# Fitting a nanobody to the helical face of an HPt domain protein

This site, on a cyanobacterial HPt domain-containing protein, poses a problem of mixed chemistry. Its helices display leucines and tyrosines among charged and polar groups, so a binder must cover greasy surface without leaving polar atoms unpartnered.

Target: MVRLIVESQLYLYLLSKSDFFSADRSLEIHVELDRLHEVSLGQVELQRELLQTLIEVIQVNLDTIQYALETRDCVTLARCAHQIKGASANVGVPSVQAIAAELECRAIAQNLSDTADLLAALKNQELGLYVFIANHLSE

Starting nanobody: EVQLVESGGGLVQPGRSLTLSCAASGFSIRFSIMGWYRQAPGKQRELVAAIIISSTDYADSVKGRFTISRDNAKNSIYLQMNSLRPEDTALYYCAANLLSKKYDYWGQGTQVTVSS

Computed backbone of the complex, before any changes:
């Protein structure tokens, strides 16, 4: 019998929360390896650092976006979405880029309905990036 | 060396509030998943609250009463516990995962006792 090598309680908990990914496969993370390889010069450590930096960019901007939604500050919302879009494009994560682009578009149009779904999608992408790094870049 | 140091436990009356702190050293919490676990005598350790990057989550038994938070500048997480009940009595542990499938780092725990 082959034992699973996943023994971390927190990592297992994270995987249980990714049930949202399984139920809606359209929100799965997409990493464009050719782009990531190009900007990292093929170095795994730099690939990891770039994706970790993308996680931080998403995290910081999501905090600001939540506040901007409470105050209906569409200018700040659009700027934050633009930053996420740019960062994800630079490192080669088109799934994040597409969500951020839609959020930016809605902020410019001042149509804030349904933005909760886009924020949830961005949070799921953070989880997907974490899993991607742990599976493919931890060594 | 990775270390997690909990503090803020104590004896409190039912209905009162308490704030737990966990100071991390040897890594940055901004790239980790962190949580509070608790273990009551004779029971299995259970997750109470987690910060999963930009998201938070809670055990059903504490939703609406407990709030987990993070302060990246102090490299610390907190657990605000309101409306405490005797069944919240437990040893509370801070835990962190640093992109690992195999293990978490754990603090030594801080005791919370809710009693008349």
């Amino acid at each position: 019998m082959v034992r699973l090598i996943v023994e971390s309680q927190l990592y297992l908990y994270l995987l249980s929360k990714s049930d949202f990914f399984s139920a809606d496969r359209s929100l799965e993370i997409h990493v464009e390896l050719d782009r990531l390889h190009e900007v990292s010069l093929g170095q795994v450590e730099l690939q990891r650092e770039l994706l970790q930096t993308l996680i931080e960019v998403i995290q910081v901007n999501l905090d600001t976006i939540q506040y901007a939604l409470e105050t209906r500050d569409c200018v700040t919302l659009a700027r934050c979405a633009h930053q996420i879009k740019g960062a994800s494009a630079n490192v080669g994560v088109p799934s994040v880029q597409a969500i951020a682009a839609e959020l930016e578009c809605r902020a410019i149009a001042q149509n804030l309905s349904d933005t909760a779904d886009l924020l949830a999608a961005l949070k799921n992408q953070e989880l997907g990036l974490y899993v991607f790094i742990a599976n493919h870049l931890s060594e | 060396e990775v270390q997690l140091v909990e503090s803020g436990g104590g004896l409190v009356q039912p209905g009162r509030s308490l704030t737990l702190s966990c100071a991390a050293s040897g890594f940055s919490i901004r790239f980790s998943i962190m949580g509070w676990y608790r273990q009551a005598p004779g029971k299995q350790r259970e997750l109470v609250a987690a910060i999963i990057i930009s998201s938070t989550d809670y055990a059903d038994s504490v939703k609406g009463r407990f709030t987990i938070s993070r302060d990246n500048a102090k490299n610390s997480i907190y657990l605000q516990m309101n409306s405490l009940r005797p069944e919240d009595t437990a040893l509370y542990y801070c835990a962190a995962n640093l992109l690992s499938k195999k293990y978490d780092y754990w603090g030594q725990g801080t005791q919370v006792t809710v009693s008349s």

Numbering is sequential along each chain, with no antibody scheme. All structures and effects on binding are computed, not measured.

Initially, the binder's CDR1 meets target Gln52 and Glu56, CDR2 spans target Tyr13 and Glu126, and CDR3 reaches target Ser8, Leu10 and Tyr130. Each step is compared with the parent, the best design so far.

## Step 1: Ile53 to Ala

In the Ile53 to Ala variant, the predicted interaction is strengthened. In CDR2, isoleucine touches target Ile55, Glu126 and Tyr130, and its backbone hydrogen-bonds to Gln59. Alanine sits against target Glu126, Leu127 and Tyr130 in a shifted pose, so a smaller side chain may let the loop settle better. This becomes the parent.

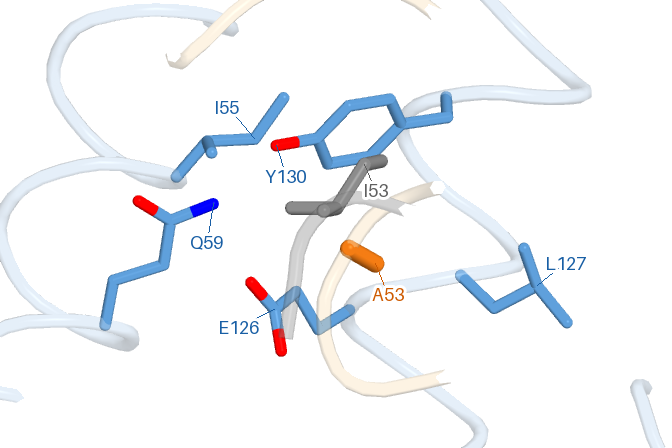
Ile53 to Ala, old side chain gray and new orange, with target Ile55, Glu126, Leu127 and Tyr130 in blue. Here and below, any dashes link polar atoms that lie close in one sampled model; the discussion ignores those that don't recur across predictions.

## Step 2: Ala53 to Thr

Ala53 to Thr seems to hurt predicted binding. Threonine adds a hydrogen bond to target Glu126 but loses Leu127. Like isoleucine, it branches near the backbone, which may be awkward here. Alanine stays.

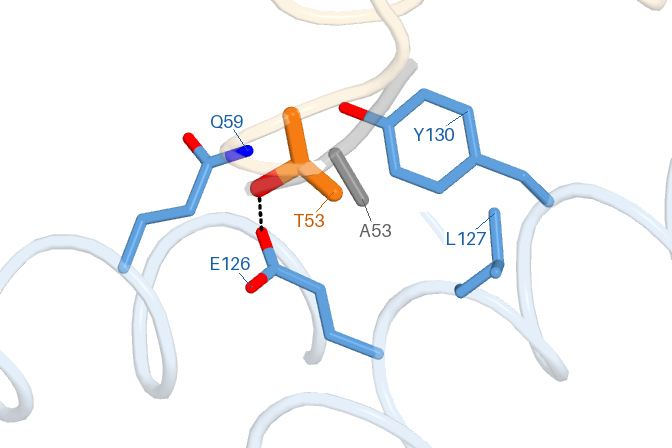
Ala53 to Thr beside target Glu126, Leu127 and Tyr130.

## Step 3: Asp57 to Leu, Ser100 to Glu, Asp104 to Leu

These substitutions are made together, and the predicted outcome is a steep decline. In the parent, binder Asp57 hydrogen-bonds to target Tyr13, Ser100 lies against target Arg48, and Asp104 bonds to the target backbone at Leu10 and Tyr11. Leucine side chains cannot form such bonds, but the variant has no reliable pose to establish the cause.

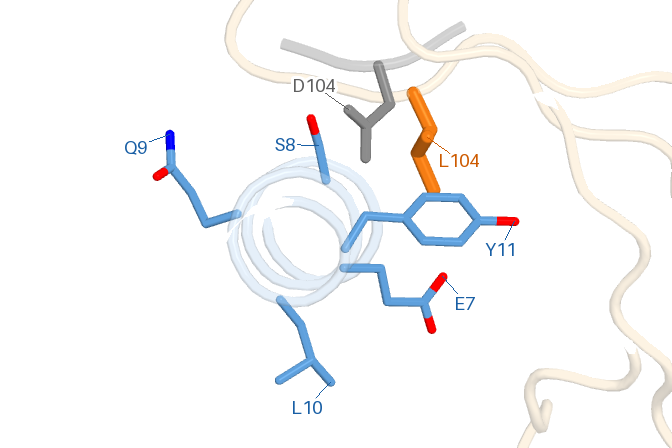
Asp104 to Leu near target Glu7 through Tyr11.

## Step 4: Asn97 to Tyr

In the Asn97 to Tyr variant, the modelled interaction is weakened. The CDR3 ring rests on target Leu10 and Tyr11, which asparagine only grazes, but binder Tyr37 loses target Ser8 and Gln9. The added bulk may displace neighbouring contacts, and Asn97 stays.

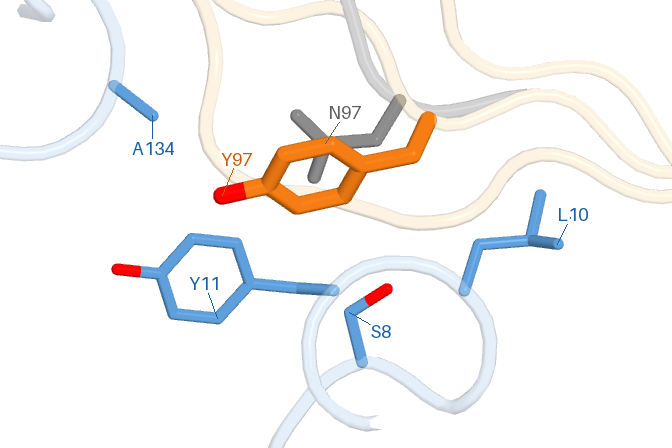
Asn97 to Tyr beside target Leu10 and Tyr11.

## Step 5: Asn97 to His, Lys101 to Glu, Lys102 to Arg

This CDR3 combination seems to hurt predicted binding badly. The pose moves and His97 bonds to target Ser8, but position 101 loses its salt bridge to target Glu139, and position 102 leaves target Tyr11 and Glu139. Charge reversal may contribute, though it is not tested alone.

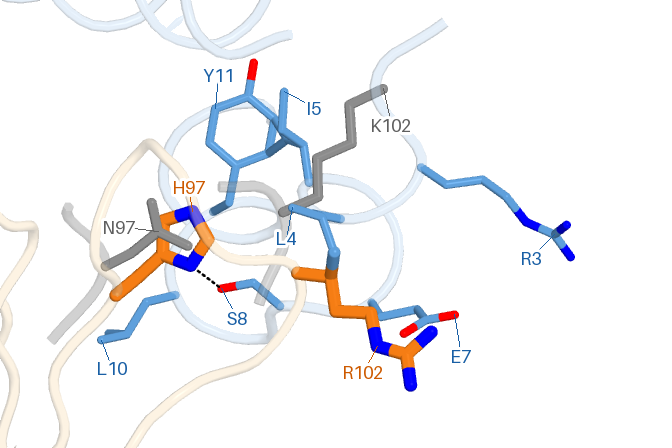
Lys102 to Arg and Asn97 to His near target Arg3, Ser8 and Tyr11.

## Step 6: Ser32 to Ile, Asp57 to Tyr, Lys102 to Leu

Each CDR is changed, and computed binding falls sharply. In the parent, Ser32 skims target Tyr130, Asp57 bonds to target Tyr13, and Lys102 contacts target Tyr11 and Glu139. The variant cannot be placed confidently, so the reason remains open.

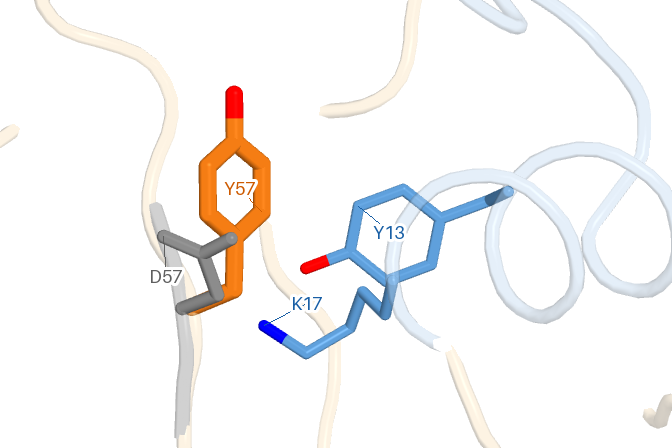
Asp57 to Tyr, laid onto the parent's pose, with target Tyr13 and Lys17.

## Step 7: Ile52 to Val, Ser55 to Asp, Asp57 to Ile

In this CDR2 variant, the predicted interaction is strengthened. Val52 keeps target Tyr130 and exchanges Leu127 for Tyr13. Position 55, previously almost idle, now hydrogen-bonds to target Tyr13 and forms a salt bridge with Lys17. Ile57 touches target Tyr13 without the former hydrogen bond, so Asp55 may take over that polar role. All three substitutions enter the parent.

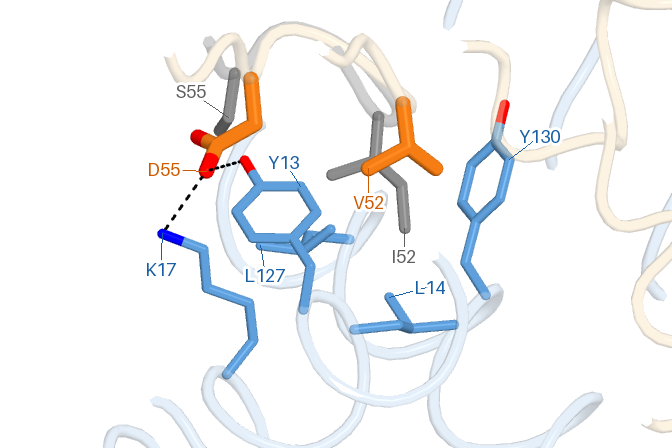
Ile52 to Val and Ser55 to Asp with target Tyr13, Lys17 and Tyr130.

## Step 8: Ser32 to Arg, Ser54 to Asn, Ser100 to Asp

Replacing these serines seems to hurt modelled binding greatly. Positions 32 and 54 remain marginal, while position 100 loses contact with target Arg48 and a backbone bond to Glu139. Binder Arg30 also releases target Gln59. The new side chains appear to offer little in return.

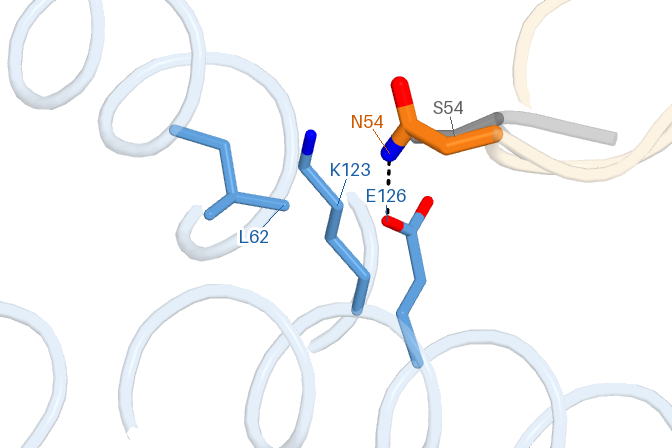
Ser54 to Asn near target Leu62, Lys123 and Glu126.

## Step 9: Phe31 to Leu, Ile33 to Met, Val52 to Ile

Hydrophobic residues are exchanged, and the predicted outcome is a decline. Leu31 keeps phenylalanine's partners, Met33 adds target Tyr130, and Ile52 trades that tyrosine for target Leu14. Binder Arg30 gains a salt bridge to target Glu56 but loses its bonds to Gln59 and Tyr130, so the cost may be indirect.

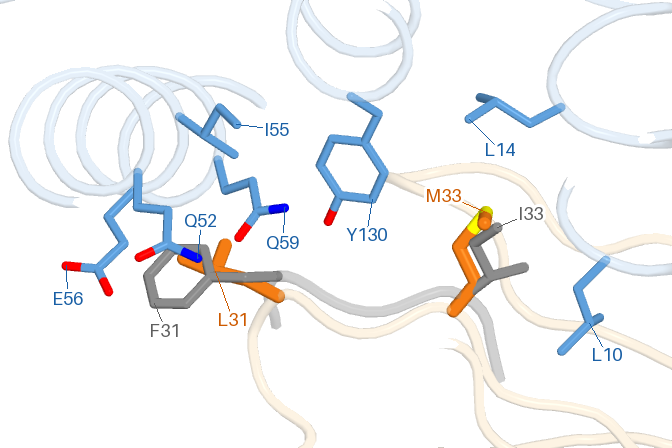
Phe31 to Leu and Ile33 to Met with target Leu14, Gln52, Ile55 and Tyr130.

## Step 10: Arg30 to Asn, Ser100 to Thr, Asp104 to Trp

In this variant, the computed interaction is greatly weakened. The parent's Arg30 bonds to target Gln59, its Ser100 backbone to target Glu139, and Asp104 to target Ser8. Shortening the arginine and replacing the acid with a large ring could both matter, but no dependable pose emerges.

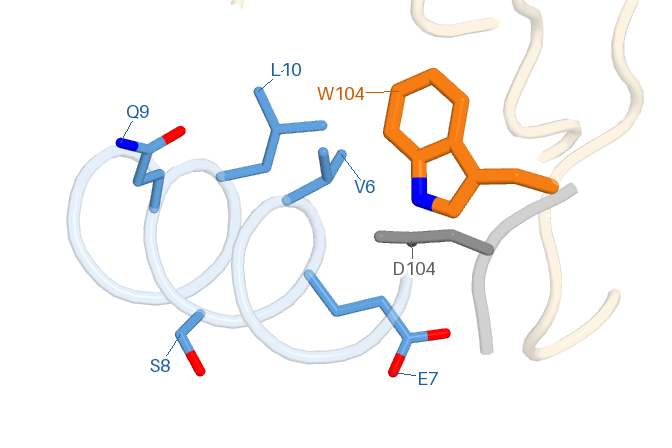
Asp104 to Trp near target Val6 through Leu10.

## Step 11: Arg30 to Tyr, Ile33 to Met, Ala95 to Tyr

This set seems to hurt predicted binding severely. Tyr30 preserves arginine's contacts, Met33 trades target Leu14 for Tyr13, and Tyr95 reaches target Gln9 and the Leu10 backbone, where alanine makes little contact. Binder Tyr37 loses target Leu10, but the contacts do not explain so large a drop.

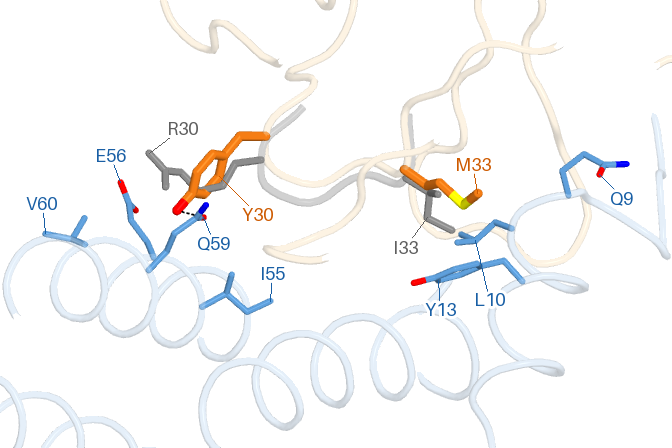
Arg30 to Tyr and Ile33 to Met with target Leu10, Tyr13, Glu56 and Gln59.

## Step 12: Ala53 to Phe, Leu99 to Val, Lys102 to Glu

These changes are made, and the expected outcome is much poorer binding. In the parent, Ala53 and Leu99 both lean on target Tyr130, and Lys102 on target Tyr11. Phenylalanine may crowd position 53, although the variant's placement is too uncertain to tell.

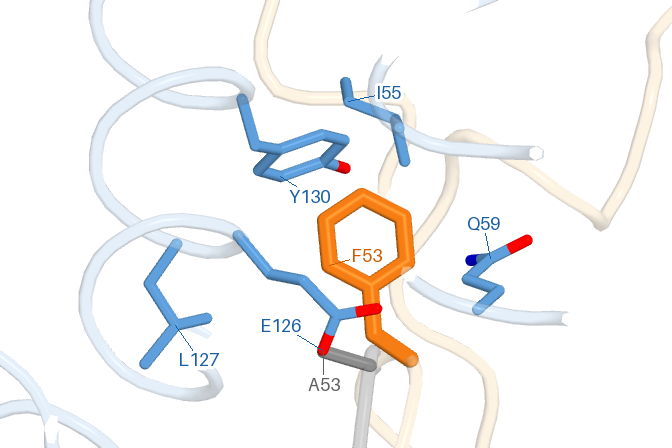
Ala53 to Phe near target Glu126, Leu127 and Tyr130.

## Step 13: Asp104 to Glu

In the Asp104 to Glu variant, the predicted interaction is weakened. The longer CDR3 acid keeps the bond to target Ser8 and adds a salt bridge to Arg3, while binder framework residue Tyr37 loses target Gln9 and Leu10. Since charge is unchanged, reach probably matters. Asp104 stays.

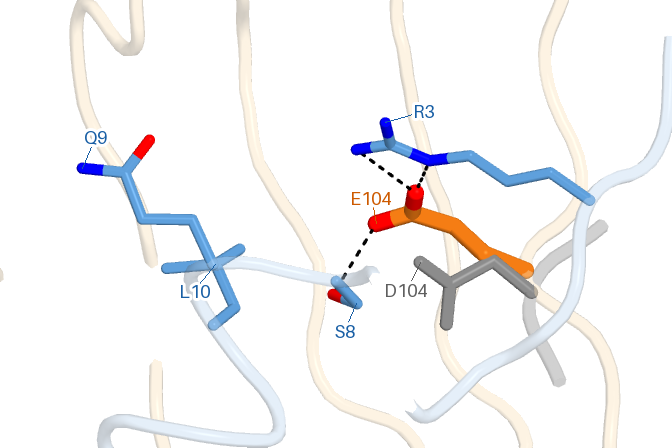
Asp104 to Glu with target Arg3, Ser8, Gln9 and Leu10.

## Step 14: Ile33 to Val, Ile57 to Asp, Tyr103 to Arg

This combination seems to help predicted binding. In CDR1, Val33 keeps target Leu10 and Leu14 and adds Tyr13. Asp57 restores a hydrogen bond to target Tyr13 and joins binder Asp55 in pairing with target Lys17. Position 103 leaves target Leu4 and only brushes Glu7. The paired acids are a plausible reason, though no substitution is isolated. All three pass into the parent.

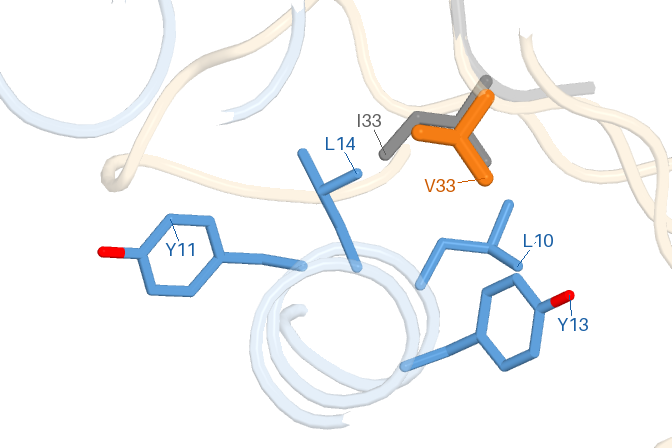
Ile33 to Val with target Leu10, Tyr13 and Leu14.

## Step 15: Val52 to Leu, Ala95 to Val, Leu98 to Arg

Larger side chains are introduced, and the modelled outcome is a decline. Each keeps its partners: target Leu127 and Tyr130, Leu10, and Arg48, respectively. However, binder Ser54 and Asp57 lose their hydrogen bonds to target Glu126 and Tyr13, suggesting that CDR2 sits less well.

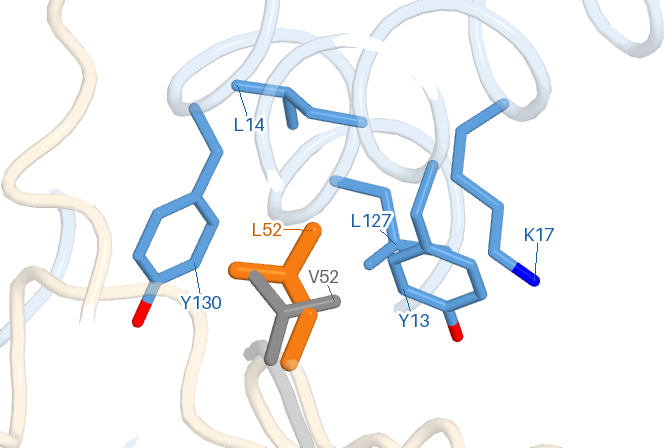
Val52 to Leu with target Tyr13, Leu127 and Tyr130.

## Step 16: Phe31 to Asn, Ala96 to Trp, Ser100 to Lys

In this variant, the predicted interaction is much weaker. Asn31 retains target Gln52 but loses Ile55, while binder positions 96 and 100 remain peripheral. Binder Arg30 also loses its salt bridge to target Glu56. Removing hydrophobic cover from the target's isoleucine may be part of the cost.

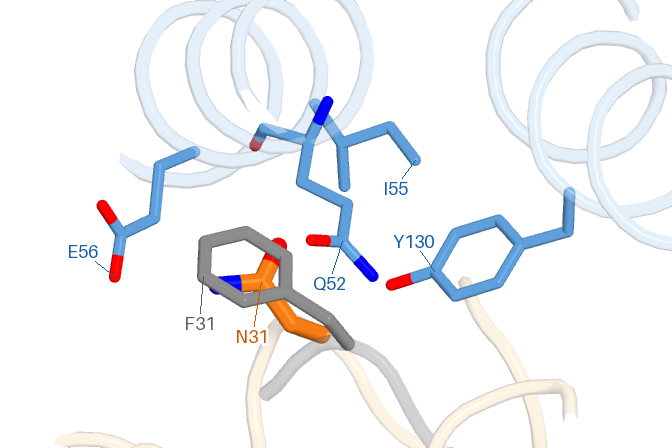
Phe31 to Asn beside target Gln52, Ile55 and Glu56.

## Step 17: Arg30 to Gly, Ser32 to Lys, Asp55 to Ser

These substitutions seem to hurt computed binding heavily. Glycine gives up arginine's hold on target Glu56, Gln59 and Tyr130, and Ser55 cannot keep the salt bridge to target Lys17. Position 32 stays marginal. Losing charge pairs in both CDR1 and CDR2 is a likely explanation.

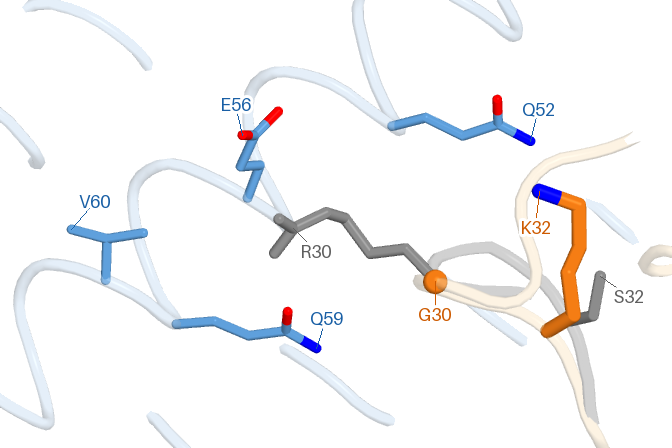
Arg30 to Gly and Ser32 to Lys near target Gln52, Glu56 and Gln59.

## Step 18: Ala53 to Lys, Ser54 to Arg, Ala96 to Met

Small residues are lengthened, and the predicted outcome is a large decline. The parent's Ala53 nestles against target Glu126, Leu127 and Tyr130, Ser54 bonds to that glutamate, and Ala96 grazes target Leu10. Bulk may outweigh any attraction to the glutamate, but without a trustworthy pose this is conjecture.

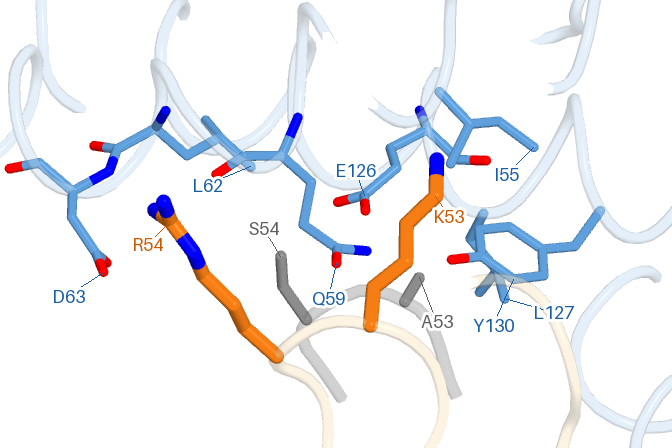
Ala53 to Lys and Ser54 to Arg, laid onto the parent's pose, near target Glu126, Leu127 and Tyr130.

## What this target asks of a binder

The best design is the step 14 variant, predicted to bind far better than the start. It carries Ile33 to Val, Ile52 to Val, Ile53 to Ala, Ser55 to Asp and Tyr103 to Arg.

Final nanobody: EVQLVESGGGLVQPGRSLTLSCAASGFSIRFSVMGWYRQAPGKQRELVAAIVASDTDYADSVKGRFTISRDNAKNSIYLQMNSLRPEDTALYYCAANLLSKKRDYWGQGTQVTVSS

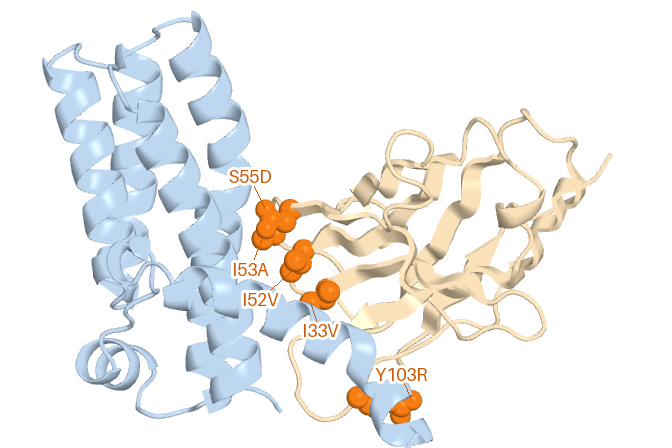
The final complex, target pale blue and binder pale orange, with side chains that differ from the start as orange spheres.

The predictions favor compact hydrophobic residues over the target's leucines and tyrosines: binder Val33 on target Leu10, Tyr13 and Leu14, and binder Val52 and Ala53 on target Leu127 and Tyr130. Binder Phe31 and Leu99 extend this cover to target Ile55 and Ile133.

Around that core, they favor matched polar groups. Binder Arg30 meets target Glu56 and Gln59, Ser54 meets target Glu126, Asp55 and Asp57 pair with target Lys17, and the short Asp104 bonds to the target backbone at Gln9 and Leu10.

The preferences for Ala53, Asn97 and Asp104 rest on single substitutions, while the others are inferred from combinations and contacts. The predictions argue against enlarging those three positions or stripping away the charge pairs. An added contact is not enough, since variants that gain one often lose others nearby and fare worse.